The target is a bacterial HTH asnC-type domain-containing protein, or possibly one domain of it: MAPSKKPKVELDRFDLAILAILQKDNTTPQRQIGEAVNLSAPAVQRRIKRMEETGVIRANVALIDPVSVNQALTILVEVEVESEQIALLDAAKAAFTAAPEVQQCYYVTGDVDFMLVVIVPTMADYEAFTRRMFFGNANIKRFRTFVTMDPVKVGLSVPI

The starting design is a 79-residue minibinder: MDKLIKAAFKELTEAYDKYSKEYYKLKAEGDKEALLSLTRLFKKEFDNSSDITVEKDSESSGGSTPIKVYLNEKTVKNN

Computed backbone of the complex, before any changes:
């Protein structure tokens, strides 16, 4: 999920080049990064630390293949609410944020309100998720389920 | 409520089980034409989505949740 921090830091071409390298392989040694972008290793380290502290780098985490950990289903869900009262929307956002099955949640334009990426082991686990999150919530009017057939490109990379 | 939810998911689960077993077999065999045919059948049977609509059922009494459930605009029946 996205952190609550806002990235308002000015980034120069070196910062962007460092980010591009880290986004492909976050284990790249800082000396190797420095050689690629023409900075000393200490300069790279200071820039990375600043970008972490300011929230430009939101997290340092591993990307895990879901099938390898028995999370065989990725499911896309469109959600429509009954009421768009601010308190009810905030409650829905909080619930989706707290749900471990929800990898991503977007409040969107158009004729639906939320789009979810849900990761679960089985269809039975998905059913249990919907019972907790949708059928147990009076403000959910409608949801549509799209079970992914082929995860052609999955990632959170940002074009730089 | 539990029966309604299970009925709503019966069609989804059955369609997915048919599709997934054969899909991975055909993918491993490299049979692209058969994969395309299977995908078309699955999409037709499931219409590219599972559209579940929940409504409050004001006539329900004594239940845990007074709701009606629709799957692709059809009322889900208790079994």
């Amino acid at each position: 999920m996205a952190p609550s921090k806002k990235p308002k830091v000015e980034l120069d071409r070196f910062d962007l080049a460092i980010l591009a390298i880290l986004q492909k392989d976050n284990t790249t040694p800082q000396r190797q990064i420095g050689e690629a972008v023409n900075l000393s290793a200490p300069a790279v380290q200071r820039r990375i630390k600043r970008m972490e502290e300011t929230g430009v780098i939101r997290a340092n985490v591993a990307l895990i293949d879901p099938v390898s950990v028995n999370q065989a289903l990725t499911i896309l869900v469109e959600v429509e609410v009954e009421s768009e009262q601010i308190a009810l929307l905030d409650a829905a956002k909080a619930a989706f944020t707290a749900a471990p099955e929800v990898q991503q949640c977007y409040y969107v334009t158009g004729d639906v309100d939320f789009m979810l990426v849900v990761i679960v082991p089985t269809m039975a686990d998905y059913e249990a998720f919907t019972r907790r999150m949708f059928f147990g919530n009076a403000n959910i009017k409608r949801f549509r389920t799209f079970v992914t057939m082929d995860p052609v490109k999955v990632g959170l990379s940002v074009p730089i | 409520m539990d029966k309604l939810i299970k009925a709503a998911f019966k069609e989804l689960t059955e369609a997915y089980d048919k599709y997934s077993k054969e899909y991975y077999k055909l993918k491993a065999e490299g049979d692209k034409e058969a994969l395309l045919s299977l995908t078309r059948l699955f999409k037709k049977e499931f219409d590219n989505s599972s559209d579940i609509t929940v409504e409050k059922d004001s006539e329900s009494s004594g239940g845990s949740t007074p709701i009606k459930v629709y799957l692709n605009e059809k009322t889900v029946k208790n079994n």

The site combines a helical stretch of the target, from Met123 to Phe135, with a strand running from Lys141 to Val147 and the loops nearby. The binder sets its two helices against this surface and pairs its first strand with the target's. Target residues discussed here are all numbered above 100, apart from Leu73.

All structures and outcomes below come from computation rather than measurement. Each candidate is compared with the reference, the best design up to that point, beginning with the starting sequence.

## Positions 23 and 50

What happens with Y23L/S50D? The predicted effect is negative. In the reference, Tyr23 on the binder's first helix only grazes the target's Met149 and Asp150, while Ser50, in the loop before the first strand, rests against Thr145 and shares a backbone hydrogen bond with it. The candidate cannot be placed reliably on the target. A charged aspartate may sit poorly so close to the strand pairing, but either substitution could be responsible.

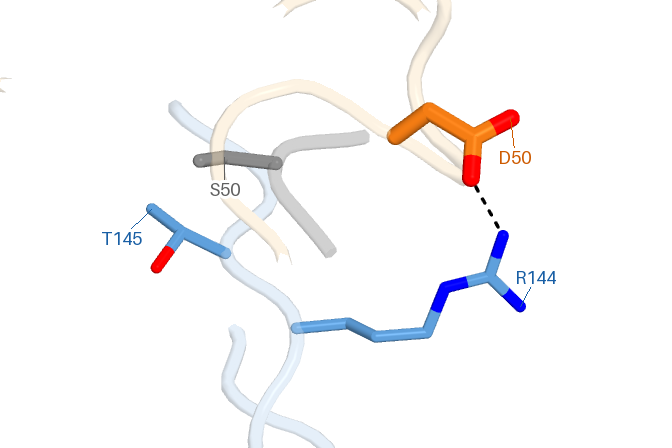
S50D beside target Arg144 and Thr145, with the old side chain in gray, the new one in orange and target residues in blue. Dashes in these pictures mark polar contacts in a single prediction; only those that persist from model to model count as bonds in the text.

## Positions 49 and 52

How does S49Y/I52D fare? It is predicted to be deleterious, and its binding mode is uncertain. Ser49, at the end of the second helix, has no consistent partner on the target. Ile52, on the first strand, lies against the target's Phe135 and Phe143 and hydrogen-bonds to the Phe143 backbone. Putting a carboxylate between aromatic rings is a likely cost, though the added tyrosine may also contribute.

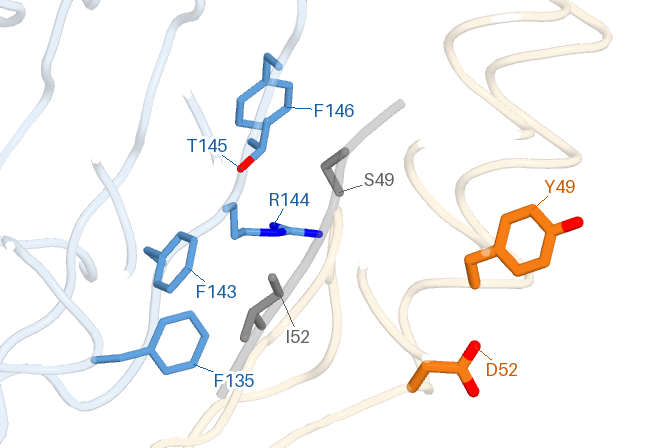
I52D and S49Y, laid onto the reference pose, near target Phe135, Phe143 and Thr145.

## Positions 19 and 48

What does Y19S/N48Y do? The pair is computed to be unfavorable. Tyr19 on the first helix leans against the target's Met149, whereas Asn48 on the second makes no lasting contact. Serine is too short to offer the same nonpolar surface, which may explain the result, but there is no dependable model of the complex to show what either new residue does.

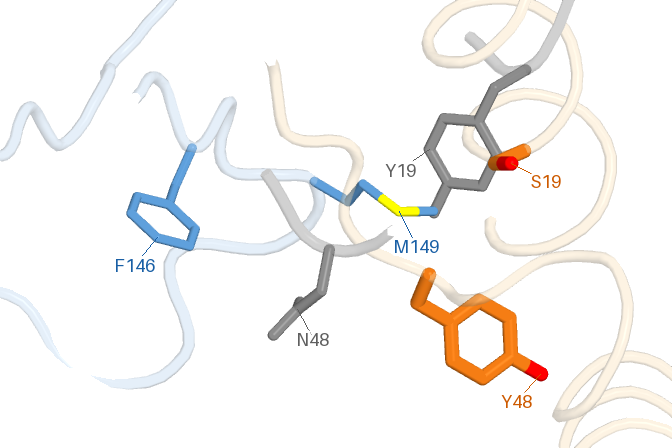
Y19S and N48Y with target Phe146 and Met149.

## Position 51

Does D51E change anything? It is predicted to be neutral, and the reference stays. Asp51, on the binder's first strand, lies against the target's Arg142 and Arg144 and forms a salt bridge with Arg142. Glutamate keeps all of this, presumably because the flexible arginines can accommodate a slightly longer acid.

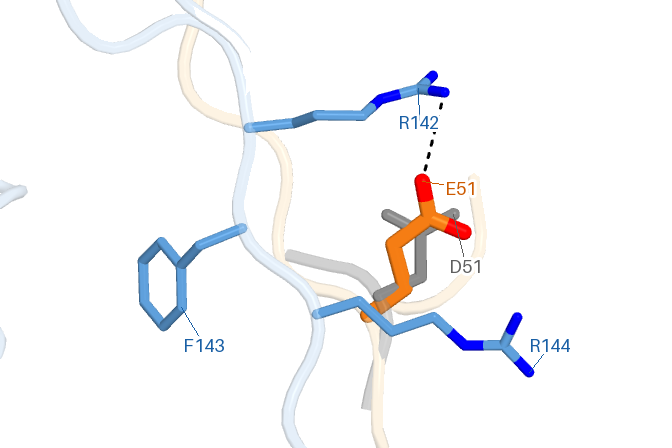
D51E beside target Arg142, Phe143 and Arg144.

## Positions 23 and 65

What follows from Y23G/T65S? The predicted effect is strongly negative, with no reliable placement of the binder. Tyr23 has only a glancing contact with the target's Met149 and Asp150, and the loop residue Thr65 has no regular partner, so the contacts do not explain a loss this large. Glycine tends to destabilize helices. Since both candidates that replace Tyr23 fall behind, its ring may also support the binder's own fold, although neither tests it alone.

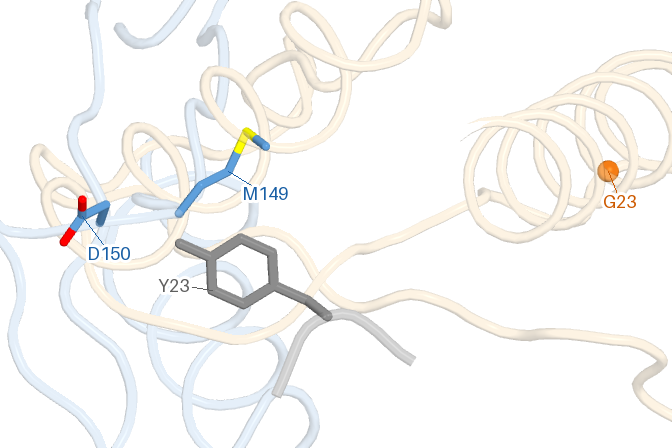
Y23G, laid onto the reference pose, near target Met149 and Asp150.

## Positions 9 and 16

Can isoleucine stand in for aromatic residues in F9I/Y16I? The pair is predicted to be highly damaging. Both positions are on the first helix: Phe9 nestles against the target's Tyr126, Glu127 and Thr130, and Tyr16 covers Leu73, Met123 and Val147. The candidate's pose is unresolved. Isoleucine is hydrophobic, but shorter and branched near the backbone, so it probably cannot fill the same space. How the loss divides between the positions is unknown.

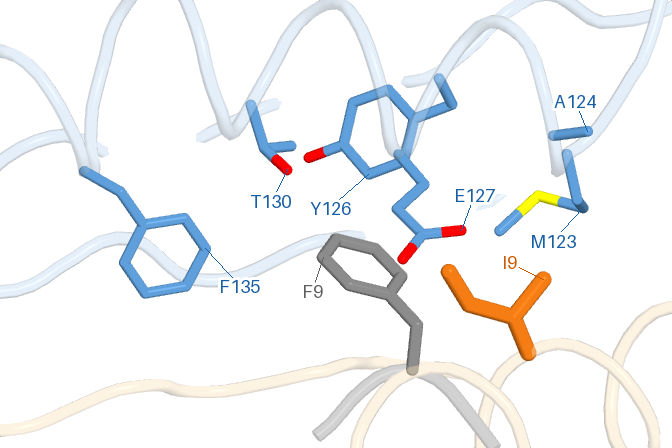
F9I among target residues including Tyr126, Glu127 and Thr130.

## Positions 49 and 51

What is the effect of S49T/D51S? It is predicted to be tolerated, with no clear gain, so it is not carried forward. Threonine at binder position 49 stays clear of the target, as serine does. Ser51 still touches the target's Arg144 but gives up the salt bridge to Arg142, which now hydrogen-bonds to the binder's Thr53. That new bond may compensate, or the salt bridge may simply contribute little.

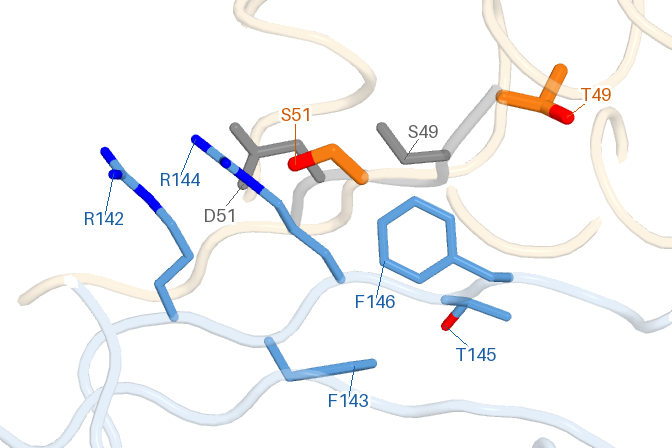
D51S and S49T along the target strand from Arg142 to Phe146.

## Positions 5 and 50

How does I5W/S50Q compare? It is computed to be unfavorable, and the model settles on no trustworthy pose. In the reference, Ile5 on the first helix fits against the target's Arg131 and Phe135, and Ser50 sits close to Thr145. Both replacements are larger, so crowding is plausible at either place. Ser50 has now been changed in two unfavorable candidates, but always alongside another substitution.

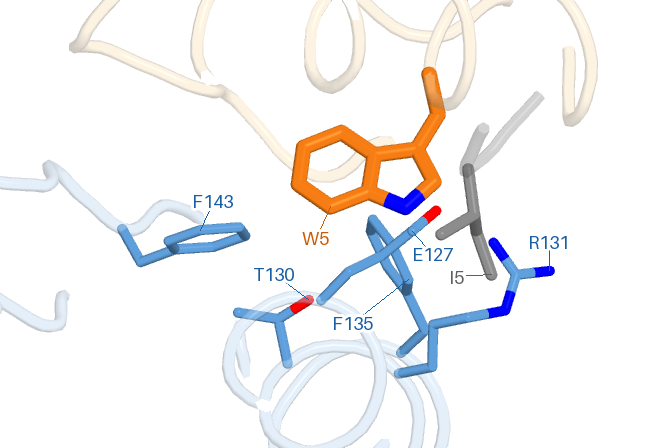
I5W near target residues including Arg131, Phe135 and Phe143.

## Position 6

Does K6R make a difference? The substitution is predicted to be neutral and is set aside. Lys6, on the first helix, just brushes the target's Glu127. Arginine keeps the positive charge but ends up near the target's Arg131, which is also positive. Any repulsion appears too small to matter.

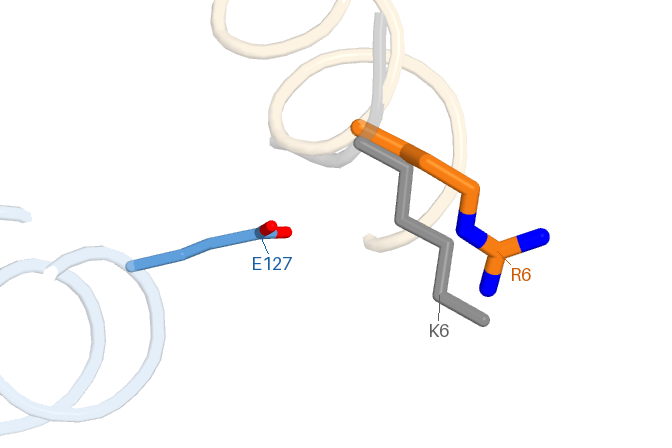
K6R near target Glu127.

## Positions 54 and 56

What comes of V54I/K56R? The pair is predicted to be beneficial and becomes the reference. Both positions are on the binder's first strand. Ile54 keeps valine's contact with the target's Phe135 and its backbone hydrogen bond to Lys141.

The visible change is at position 56. Lysine hardly reaches the target's Ala138, but arginine lies against it and hydrogen-bonds to the backbone of Phe134, Phe135, Asn137, Ala138 and Ile140. Its guanidinium group can donate in several directions, which suits the carbonyl oxygens exposed where a helix turns into a loop. This is an appealing explanation, though Ile54 may share the credit.

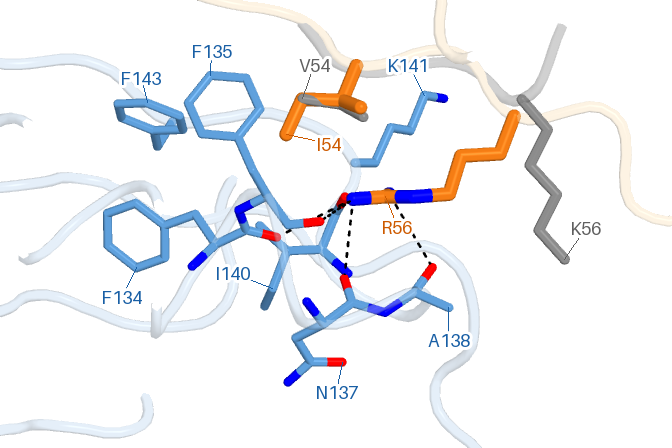
V54I and K56R with target Phe134, Phe135, Asn137, Ala138, Ile140 and Lys141.

## Positions 53 and 54

What happens when T53I/I54V is applied to this reference? The predicted effect is negative. Thr53 only skims the target's Lys141 and Arg142, while isoleucine settles against Arg142. Valine at position 54 retains the Phe135 contact and the backbone bond to Lys141. The contacts therefore offer no clear explanation. The extra bulk of Ile54 may help, or a polar residue may suit position 53 better beside the charged side chains.

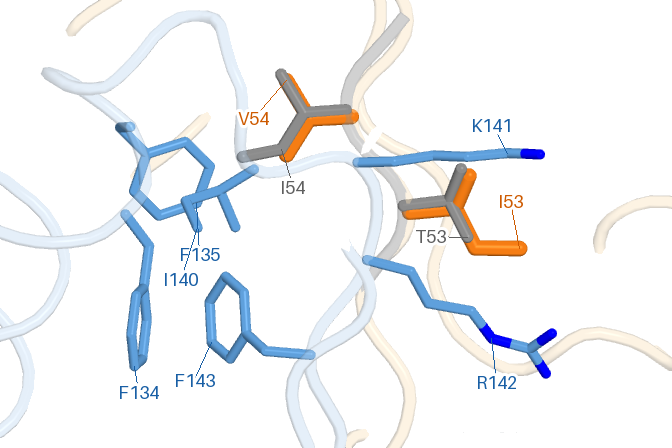
I54V and T53I near target Phe135, Lys141 and Arg142.

## Position 56

How does R56L fare? It is predicted to be strongly deleterious, leaving the binder without a convincing pose. Leucine's side chain cannot donate the hydrogen bonds that Arg56 makes to the target backbone between Phe134 and Ile140. As a lone substitution, it shows that this position matters to the prediction, most likely through those bonds.

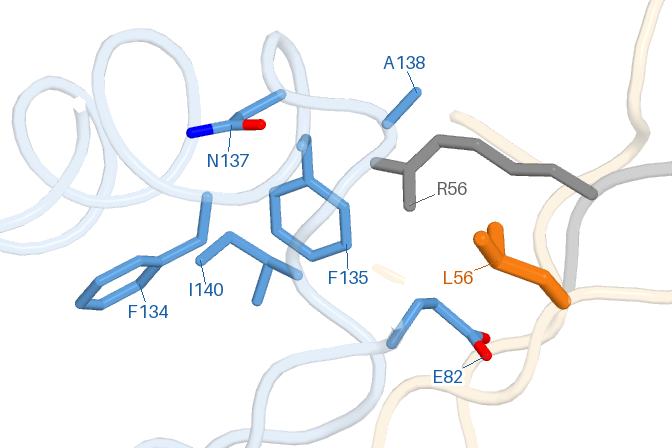
R56L near target Phe134, Phe135, Asn137, Ala138 and Ile140.

## Position 46

What does F46W do? It is computed to be favorable and joins Ile54 and Arg56 in the reference. Phe46, on the second helix, rests on the target's Thr145 and Val147. Tryptophan keeps those contacts, extends to Met123 and hydrogen-bonds to the Thr145 backbone. Elsewhere, the binder's Phe42 gains contact with Val147, and its Met1 with Phe135. The larger ring and its NH donor probably suit this mostly nonpolar patch at the edge of a strand.

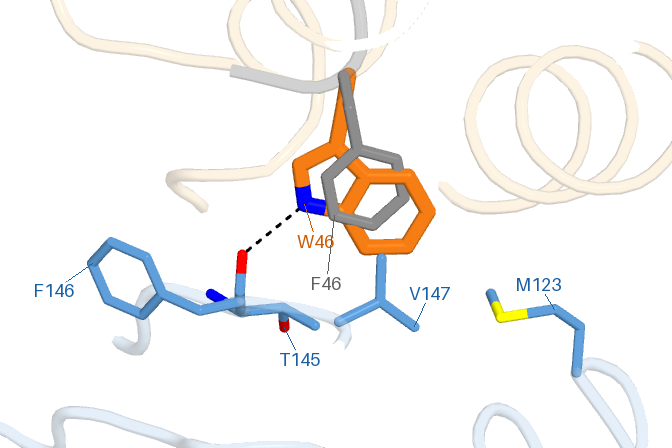
F46W with target Met123, Thr145, Phe146 and Val147.

## Positions 6 and 69

What is the result of K6E/V69F? The pair is predicted to be deleterious. Glu6, like lysine, stays on the fringe of the target's Glu127 and Arg131. Phe69, on the binder's second strand, touches the target's Phe135 as valine does. However, the binder's Met1 loses its contact with Phe135, and Phe9 loses one with Phe143. The bulkier ring may disturb nearby packing, though the charge reversal cannot be excluded.

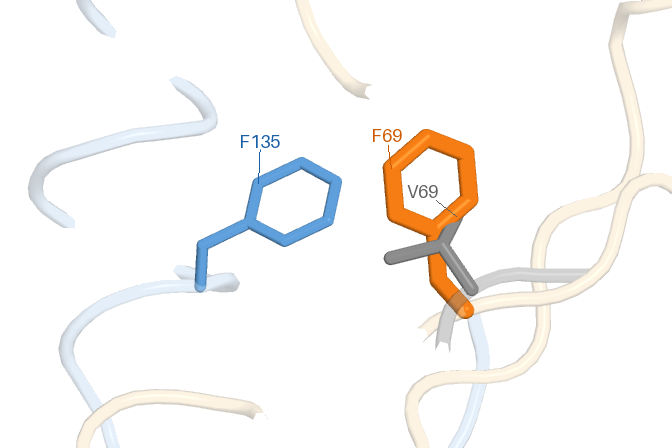
V69F beside target Phe135.

## Position 56 with Trp46 present

Does R56L behave differently in the reference that carries Trp46? Its predicted effect is again strongly negative. This time the complex can be modelled, and Leu56 makes no sustained contact with the target. The arginine's hydrogen bonds are gone, and the binder's Met1 and Thr13 also lose touch with the target's Phe135 and Met123, respectively. This suggests that Arg56 helps seat the binder well beyond its own neighborhood.

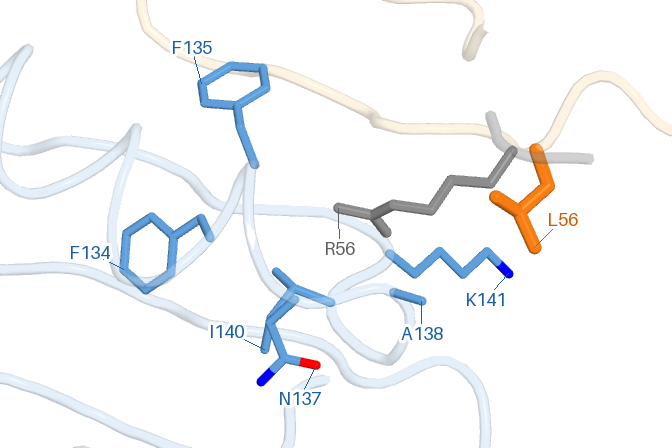
R56L beside the target segment from Phe134 to Lys141.

## Positions 42 and 46

How does F42S/W46M turn out? It is predicted to be advantageous and becomes the reference. On the second helix, Phe42 lies against the target's Val147 and Met149, whereas serine only grazes Met149. Met46 gives up tryptophan's contacts with Met123 and Thr145, including the hydrogen bond, and sits against Val147 and Met149. The binder's Leu12 now reaches Thr145, while Met1 leaves Phe135.

Flexible methionine may take over space vacated by Phe42 and let the helices settle differently. Neither substitution is tested alone, but the tryptophan's hydrogen bond is evidently dispensable in this combination.

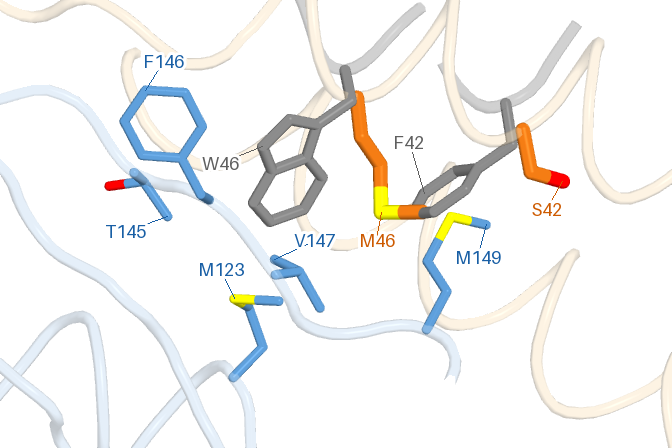
W46M and F42S near target Met123, Thr145, Val147 and Met149.

## What the target favors

The best design carries F42S/F46M/V54I/K56R relative to the start. It is predicted to be much better than the starting design, and its interface is modelled with confidence.

Its sequence is: MDKLIKAAFKELTEAYDKYSKEYYKLKAEGDKEALLSLTRLSKKEMDNSSDITIERDSESSGGSTPIKVYLNEKTVKNN

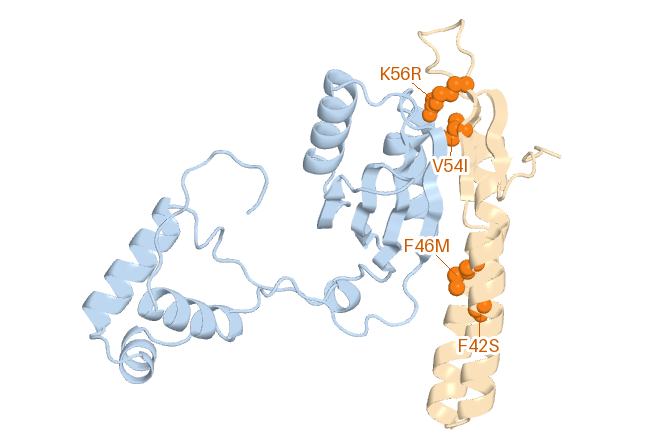
The whole final complex, with the target in pale blue, the binder in pale orange and side chains that differ from the start as orange spheres.

The predictions favor a binder that pairs a strand with the target's Lys141 to Thr145, using the backbone at positions 50, 52 and 54. Nonpolar side chains at Ile5, Ile52, Ile54 and Val69 gather around the target's Phe135. The clearest single preference is for arginine at position 56, where it can hydrogen-bond to the backbone at the end of the target helix.

On the first helix, the predictions favor keeping aromatic Phe9 against the target's Tyr126 and Phe143, and Tyr16 against Leu73, Met123 and Val147. Tyr19 and Tyr23 also seem worth keeping, though evidence for all these rings comes from paired substitutions. Position 46 suits a sizeable hydrophobic side chain facing Val147: tryptophan does better than phenylalanine beside Phe42, and methionine with Ser42 does better still. There is more latitude at position 51, and lysine or arginine serves at position 6.

The main thing to avoid is leucine at position 56. With less certainty, the predictions also discourage charge at position 52, glycine at 23, larger residues at 5, 50 and 69, and shrinking the aromatic side chains of the first helix.